Mutating a nanobody against 7,8-dihydroneopterin aldolase

The target was 7,8-dihydroneopterin aldolase from Opitutaceae, taken as this sequence: MSTDSITLSRMRFHSCHGALPEEKTRPQPWEVTVTLELPLDEAGRTDDLEKTIDYRRIHEAARAVMEGPPVNLVETLACRIAEDLLRAFAQVRAVSVDVTKLKPPVDFDFDGLKARVRRERK

The starting binder was this nanobody, numbered sequentially along the chain: QVQLQESGGGSVQAGGSLTLSCAASGYPFSIYDTGWFRQAPGKENEGVAAIEAFGADTTYADSVKGRFTISRDNAKDTVYLRMNSLKPEDTAIYYCASAAKFKLKPDTVQYWGQGTQVTVSS

This is the structural model for those sequences.
């Protein structure tokens, strides 16, 4: 059983998500990392674009959520991206999504809030 | 709830033009290929035209090449079919169809619209 994957690392967005009223109107910095688990052996052997996932579509799936209507939770963003990708690409066995809120509006001394979700095809 | 809503159908004389629209909602339209199929009475479902999610890559049935043009507007989640030089044999119900990857093969379609009638009189 293969553990092959494709990762788009640290895609950056400036978007208005969060539970506080000011977060709905003030864009904040976000990072998204997506990993798709799927067999890559046929694509690698044949060099055939039809045997892999177009990484532009992976990026667009993240963008559509991150630049879409505001939501309250980092978890919501991560779950939605993962579910959209798993639904769209039948050859994907599992999707992992990390969403990082880099500068949450709190008085904590930390490097932000990250939610990581993983969804498997059964 | 995924919805593909066709509009712009109707009746026209041979040689005339119509433009069909398909408005999509409930899924990340911008990562899906979208196209049109048609079915005339007593005939099999026929692929008409398809447009790739991002690029200008378009596919047309031989019977419509040079007369029909497919385009998309991802900001409005809409696909268009501009039909020029219409013939009576273009008379059919036209269906919008979407899939993450398809080449005018109905088996690969994930989402179907309800259809819009096009009637071309001689």
């Amino acid at each position: 059983m293969s553990t092959d994957s494709i990762t788009l690392s640290r895609m950056r967005f400036h978007s208005c998500h969060g539970a506080l009223p000011e977060e709905k109107t003030r864009p904040q910095p976000w990072e998204v990392t997506v990993t798709l688990e799927l067999p890559l052996d046929e694509a690698g052997r044949t060099d055939d674009l039809e045997k892999t996932i177009d990484y532009r579509r992976i990026h667009e799936a993240a963008r559509a959520v991150m630049e879409g209507p505001p939501v309250n939770l980092v978890e919501t963003l991560a779950c939605r991206i993962a579910e959209d990708l798993l639904r769209a690409f039948a050859q994907v066995r599992a999707v992992s999504v990390d969403v990082t809120k880099l500068k949450p509006p709190v008085d904590f001394d930390f490097d932000g809030l990250k939610a990581r979700v993983r969804r498997e095809r059964k | 709830q995924v919805q593909l809503q066709e509009s712009g159908g109707g009746s026209v004389q041979a040689g005339g033009s119509l433009t069909l629209s398909c408005a999509a909602s409930g899924y990340p339209f911008s990562i899906y290929d979208t196209g049109w199929f048609r079915q005339a009475p007593g005939k099999e479902n026929e692929g008409v035209a398809a447009i790739e999610a991002f690029g200008a890559d378009t596919t047309y049935a031989d019977s419509v090449k040079g007369r029909f043009t497919i385009s998309r507007d991802n900001a409005k989640d809409t696909v268009y079919l501009r039909m020029n030089s219409l013939k009576p044999e273009d008379t059919a119900i036209y269906y919008c169809a979407s899939a993450a990857k398809f080449k005018l093969k109905p088996d690969t379609v994930q989402y179907w619209g309800q259809g819009t009638q096009v009637t071309v009189s001689s």

All structures and binding effects described here were computed, and none was measured.

The first mutant combined P28T, F54I and K101N, and it was predicted to be a better binder than the starting nanobody. In CDR1, P28 had rested against target D84, and threonine brought a hydroxyl that hydrogen-bonded to it. In CDR2, F54 had lain against target R56, R57 and E60, and the smaller isoleucine stayed against R56 and E60. In CDR3, N101 gave up the lysine's salt bridge and backbone hydrogen bond to target E50. The new bond to D84 may have helped, but the three mutations cannot be judged separately. This mutant became the current lead.

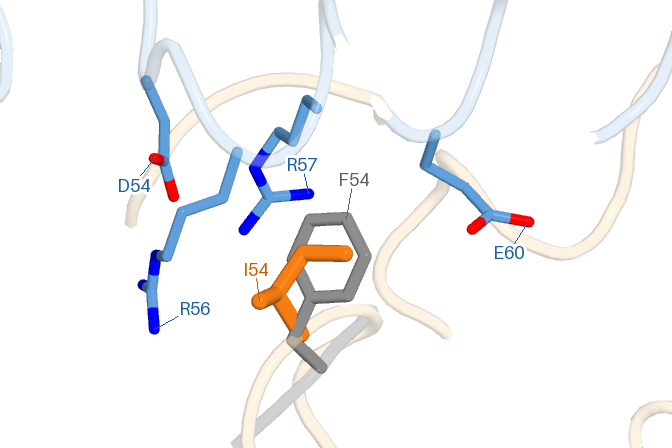
F54I beside target D54, R56, R57 and E60, with the old side chain in gray, the new one in orange and the target's residues in blue. The close-ups each come from a single predicted structure, whose polar contacts are dashed; a bond that most other predictions lack is treated as absent in the text.

The N101G and Q110D mutant engaged the target less strongly, in the model, than the current lead did. Both positions lie in CDR3. Position 101 merely traded a glancing contact with target E50 for one with R57. Q110, however, had hydrogen-bonded to the backbone of target A88, and aspartate found no lasting partner. It is shorter than glutamine and lacks the amide that can donate to a backbone carbonyl, which could explain the loss.

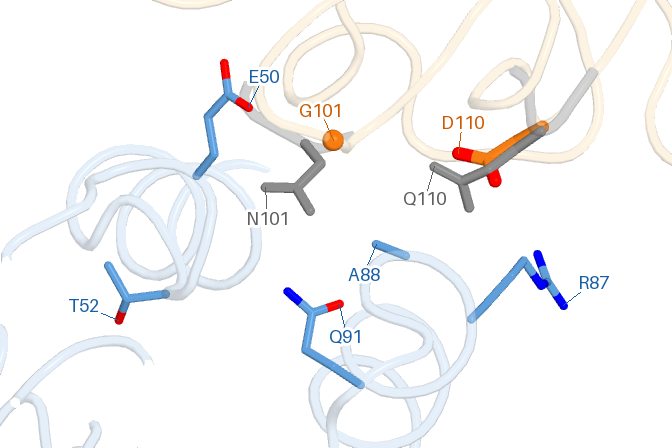
Q110D and N101G with target E50, T52, R87, A88 and Q91.

For S30D, D33E and A99V together, the prediction fell far below the current lead. The model could not place this mutant with confidence, so we have only the old contacts to go on. In CDR1, S30 had hydrogen-bonded to target E60, and an aspartate there would bring like charges together. D33 had formed a salt bridge with target R57, which a longer side chain might fit less well. A99, in CDR3, had no regular contact.

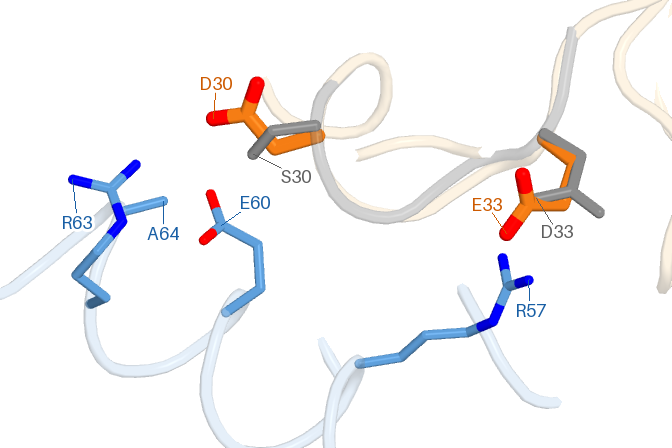
S30D and D33E laid onto the earlier design's pose, with target R57, E60, R63 and A64.

Pairing I54Y with N101D greatly weakened predicted binding. Again no reliable pose emerged. I54 had sat against target R56 and E60, and tyrosine may have been awkward there, although the similarly sized phenylalanine had been accommodated at the start. N101 had grazed target E50, so an aspartate might have been repelled.

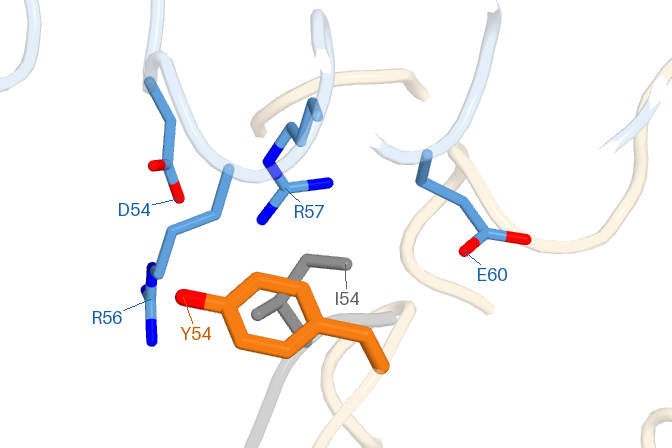
I54Y laid onto the earlier design's pose, with target D54, R56, R57 and E60.

With I54D and Y111E, the modelled association seemed to deteriorate sharply, and the binder's placement was uncertain. Aspartate at 54 might look attractive beside target R56, but it also removed a nonpolar surface and put a negative charge near target E60. Y111, in CDR3, had only brushed target R87. Either mutation could have been responsible, and the current lead was unchanged.

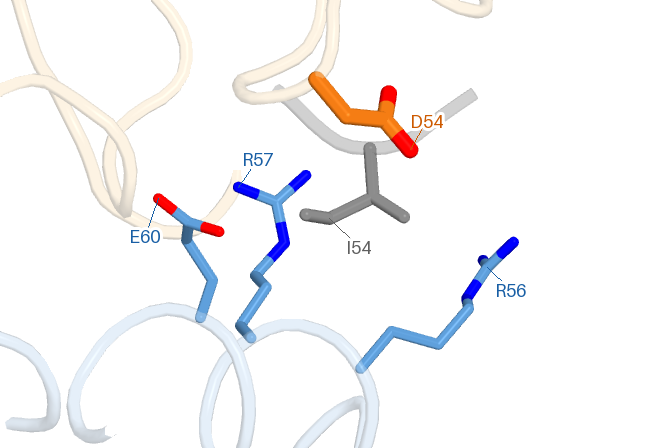
I54D with target R56, R57 and E60.

When the binder underwent S30T and F102N, its complex was predicted to form more readily. T30 kept the serine's hydrogen bond and close fit to target E60 while adding a methyl group, though binder I31 lost its contact with E60. In CDR3, F102 had made no consistent contact, and asparagine just reached target E50. These small shifts do not clearly explain the gain. Both mutations were carried forward in the new current lead.

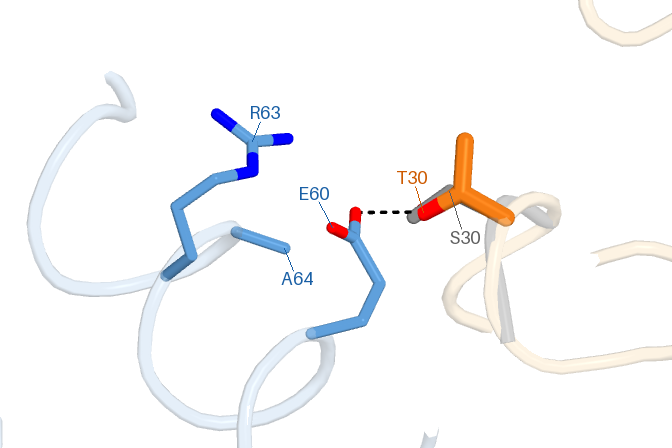
S30T with target E60, R63 and A64.

Next came A56G with N102L: essentially no change in predicted binding. Binder position 56, in CDR2, stayed clear of the target with either residue. Leucine at 102 lost the faint contact with target E50, while binder N101 gained a hydrogen bond to E50 and I31 returned to target E60. Asparagine therefore did not seem essential at 102. The current lead was retained.

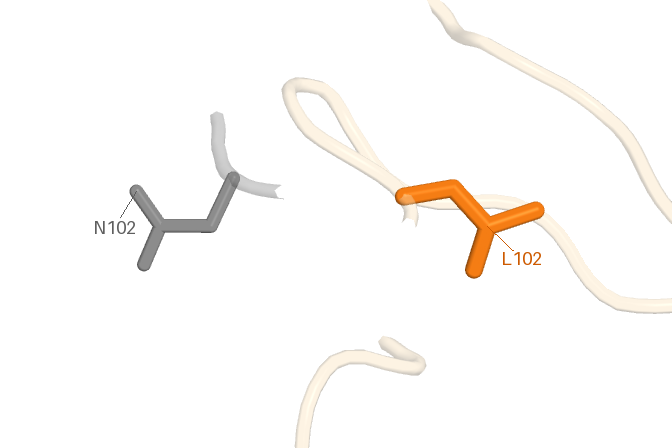
N102L, with the old binder laid onto the new pose and no target residue close enough to be drawn.

The N102R and Y111P mutant was predicted to engage the target far less strongly than the current lead did. Arginine might have paired with target E50, but it formed no steady contact. P111 lost the tyrosine's light touch on target R87, and the neighbouring binder Q110 lost its hydrogen bond to the backbone of target A88. Proline restricts the backbone and may have distorted this end of CDR3. Binder I31 regained target E60, evidently without compensating.

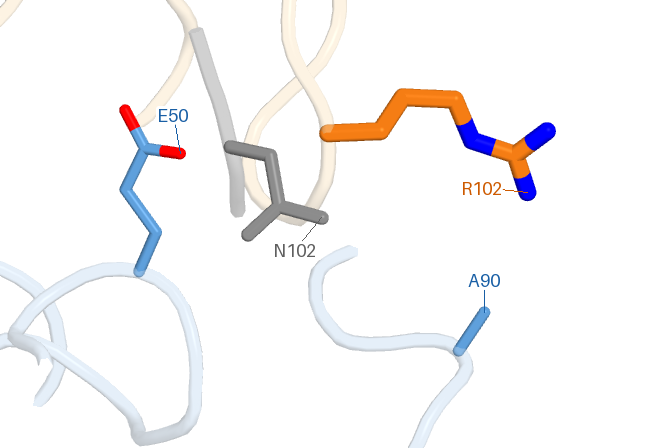
N102R with target E50 and A90.

For N101G with Q110M, the calculation came out below the current lead. In the lead's model, N101 now lay against target F89 and hydrogen-bonded to Q91, whereas glycine only skimmed T52, A88, F89 and Q91. Methionine at 110 rested on target A88 but could not reproduce the glutamine's hydrogen bonds to the backbone of R87 and A88. Binder I31 again picked up target E60. Both mutants that replaced Q110 also carried N101G, so the cost could belong to either position.

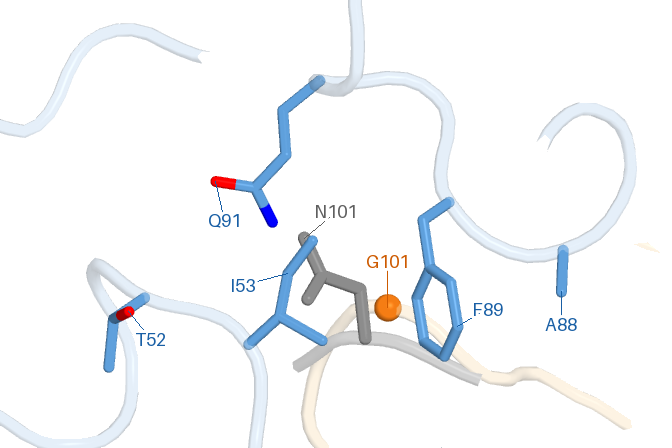
N101G with target T52, I53, A88, F89 and Q91.

Introducing E52D and G55D into CDR2 improved predicted binding. Binder E52 had formed a salt bridge with target R57 in the starting design, but in the current lead neither it nor G55 held a contact. The shorter D52 restored that bridge, and D55 made a new one with target R56. Carboxylates suit these neighbouring arginines on a target helix, and the pairing probably explains the gain, though we cannot divide the credit. This mutant became the current lead.

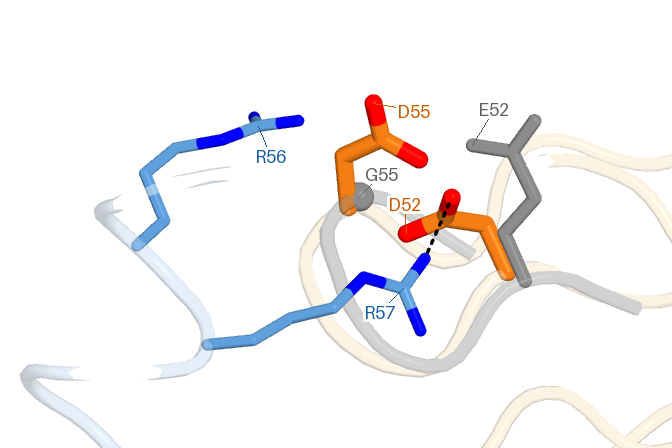
E52D and G55D with target R56 and R57.

With Y32L and A53G, the computed association seemed to deteriorate greatly. Leucine at 32, in CDR1, still lay against target A88, as tyrosine had. Glycine at 53 lost a marginal contact with target R57. Elsewhere, binder A100 came away from A88, while Y111 gained a hydrogen bond to the backbone of target R87. Such modest changes hardly account for the drop. Perhaps the tyrosine supported nearby loops, or the glycine loosened CDR2.

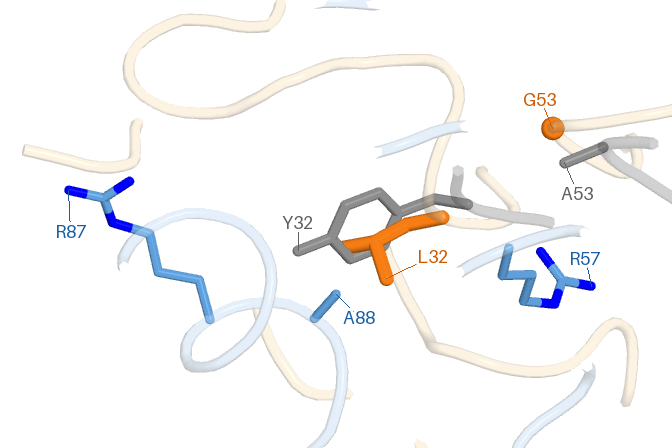
Y32L and A53G with target R57, R87 and A88.

Once the binder carried Y32W and Y111K, its complex was expected to form far less readily. Tryptophan also kept the contact with target A88, and binder I31 gained one with E60. K111 lost the slight contact with target R87, where its positive charge may have been unwelcome. The contacts leave the size of the loss unexplained, but touching A88 from position 32 was evidently no guarantee of a good prediction.

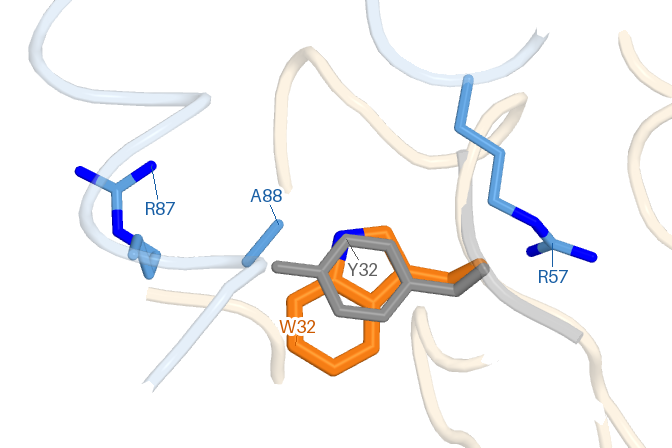
Y32W with target R57, R87 and A88.

Then came A56G, D57S and T108S: a binder predicted to be about as good as the current lead. Binder positions 56 and 57, in CDR2, and 108, in CDR3, had no persistent contact with the target before or after. Even removing the charge of binder D57 made no apparent difference, which suggests that an acid needs a partner within reach to help. None of these mutations was kept.

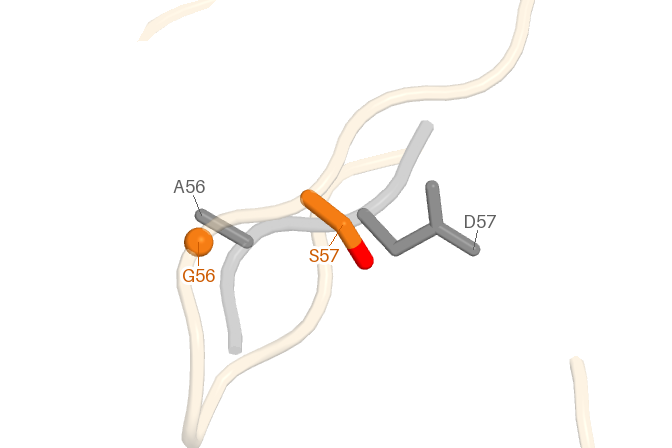
A56G and D57S, with no target residue close enough to be drawn.

The I31Y, N101Y and N102Y mutant engaged the target far less strongly in the prediction than the current lead did, and it had no dependable pose. I31 had nestled against target A61 and made a hydrogen bond, involving backbone, with R57. N101 had lightly touched target R57, F89 and Q91, and N102 had rested on E50. Three large rings may simply have crowded an interface built around smaller side chains.

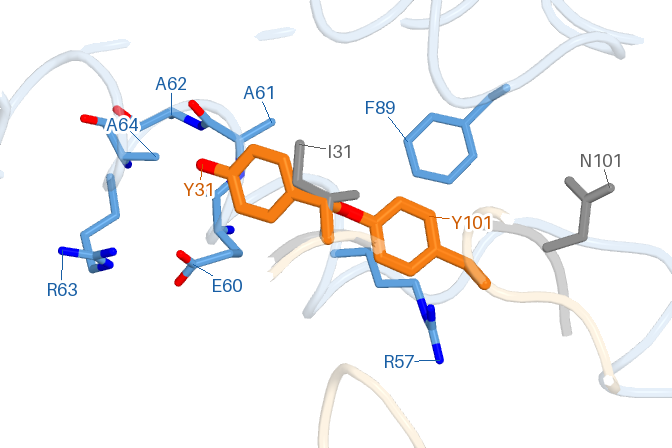
I31Y and N101Y laid onto the earlier design's pose, with target residues including R57, E60, A61, A64 and F89.

For A99K and A100L, in CDR3, the model put binding far below the current lead. A100 had fitted against target A88 and F89 and shared a backbone hydrogen bond with R57, and leucine kept only the F89 contact. K99 lost the alanine's slight contact with R57, an unpromising neighbour for another positive charge. Binder D52 gained a salt bridge with target R56, and binder K103 took over from K105 in pairing with target E50. The larger side chains probably displaced the loop, and the new salt bridges did not make up for it.

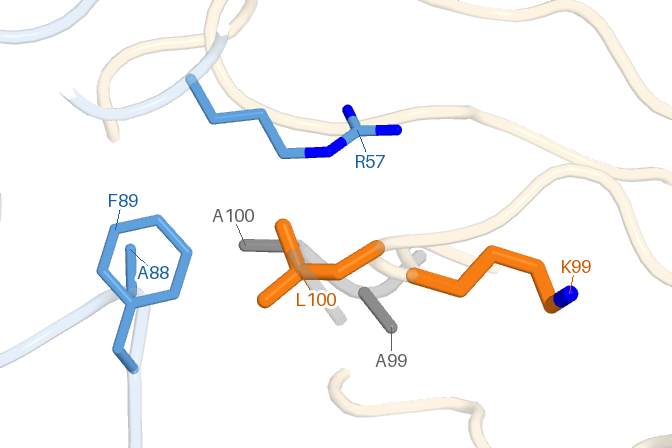
A100L and A99K with target R57, A88 and F89.

Combining T34M, A56G and D57S had no appreciable effect on predicted binding. Binder position 34, in CDR1, stayed off the target, as did the two CDR2 positions. Binder N101 gained a hydrogen bond to target Q91 without any evident benefit, and the current lead stayed in place.

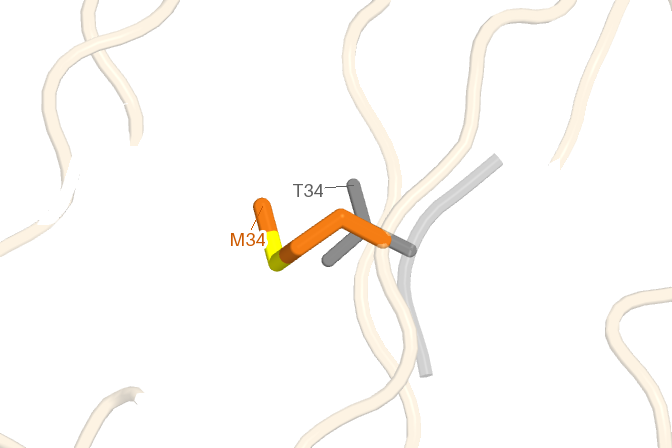
T34M, with no target residue close enough to be drawn.

With A56G and T108S, the modelled association seemed to hold. Neither binder position made steady contact with the target in either form. This agreed with the earlier mutants in which these side chains were trimmed, and neither mutation was adopted.

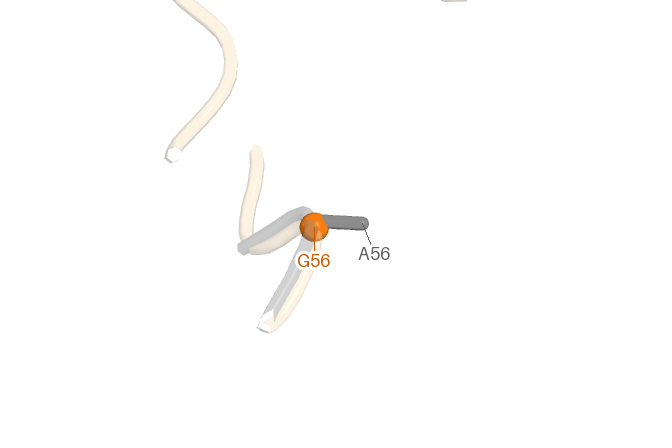
A56G, with no target residue close enough to be drawn.

The best design overall was thus the lead that acquired E52D and G55D, on top of P28T, F54I, K101N, S30T and F102N. It was predicted to bind far better than the starting nanobody, with moderate confidence in the modelled interface.

Its sequence was: QVQLQESGGGSVQAGGSLTLSCAASGYTFTIYDTGWFRQAPGKENEGVAAIDAIDADTTYADSVKGRFTISRDNAKDTVYLRMNSLKPEDTAIYYCASAANNKLKPDTVQYWGQGTQVTVSS

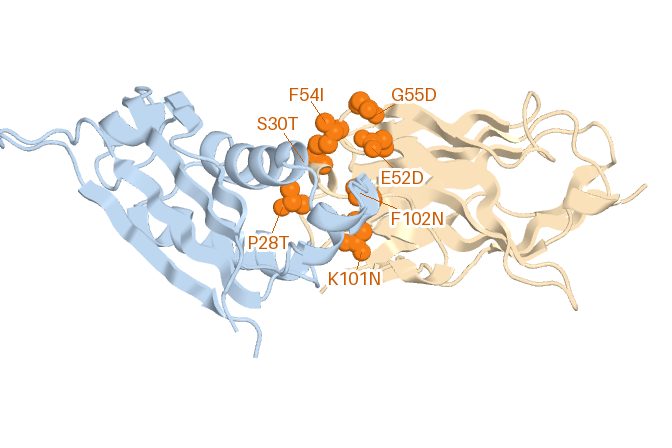
The whole final complex, with the target in pale blue, the binder in pale orange and the side chains that differ from the start as orange spheres.

So what did this target want? The predictions favored short acidic side chains facing its arginines, with binder D33 and D52 paired to target R57 and binder D55 to R56. They favored small hydroxyl-bearing residues facing its acids, with binder T28 at target D84 and T30 at E60. Compact nonpolar residues completed the fit: binder I31 on target A61, I54 on R56, R57 and E60, and A100 on A88 and F89. Binder Y32 also rested on target A88, the amide of Q110 bonded to the backbone of R87 and A88, and N102 and K105 met target E50.

The predictions argued against acids facing target E60, bulky residues at binder positions 31 and 99 to 101, and replacing Y32, Q110 or Y111, although each warning comes from mutations made in combination. The substitutions tried at binder positions 34, 56, 57 and 108, away from the target, neither helped nor hurt. What the model favored was matching charge and hydrogen bonding at the contact surface, with side chains small enough to let the loops sit close.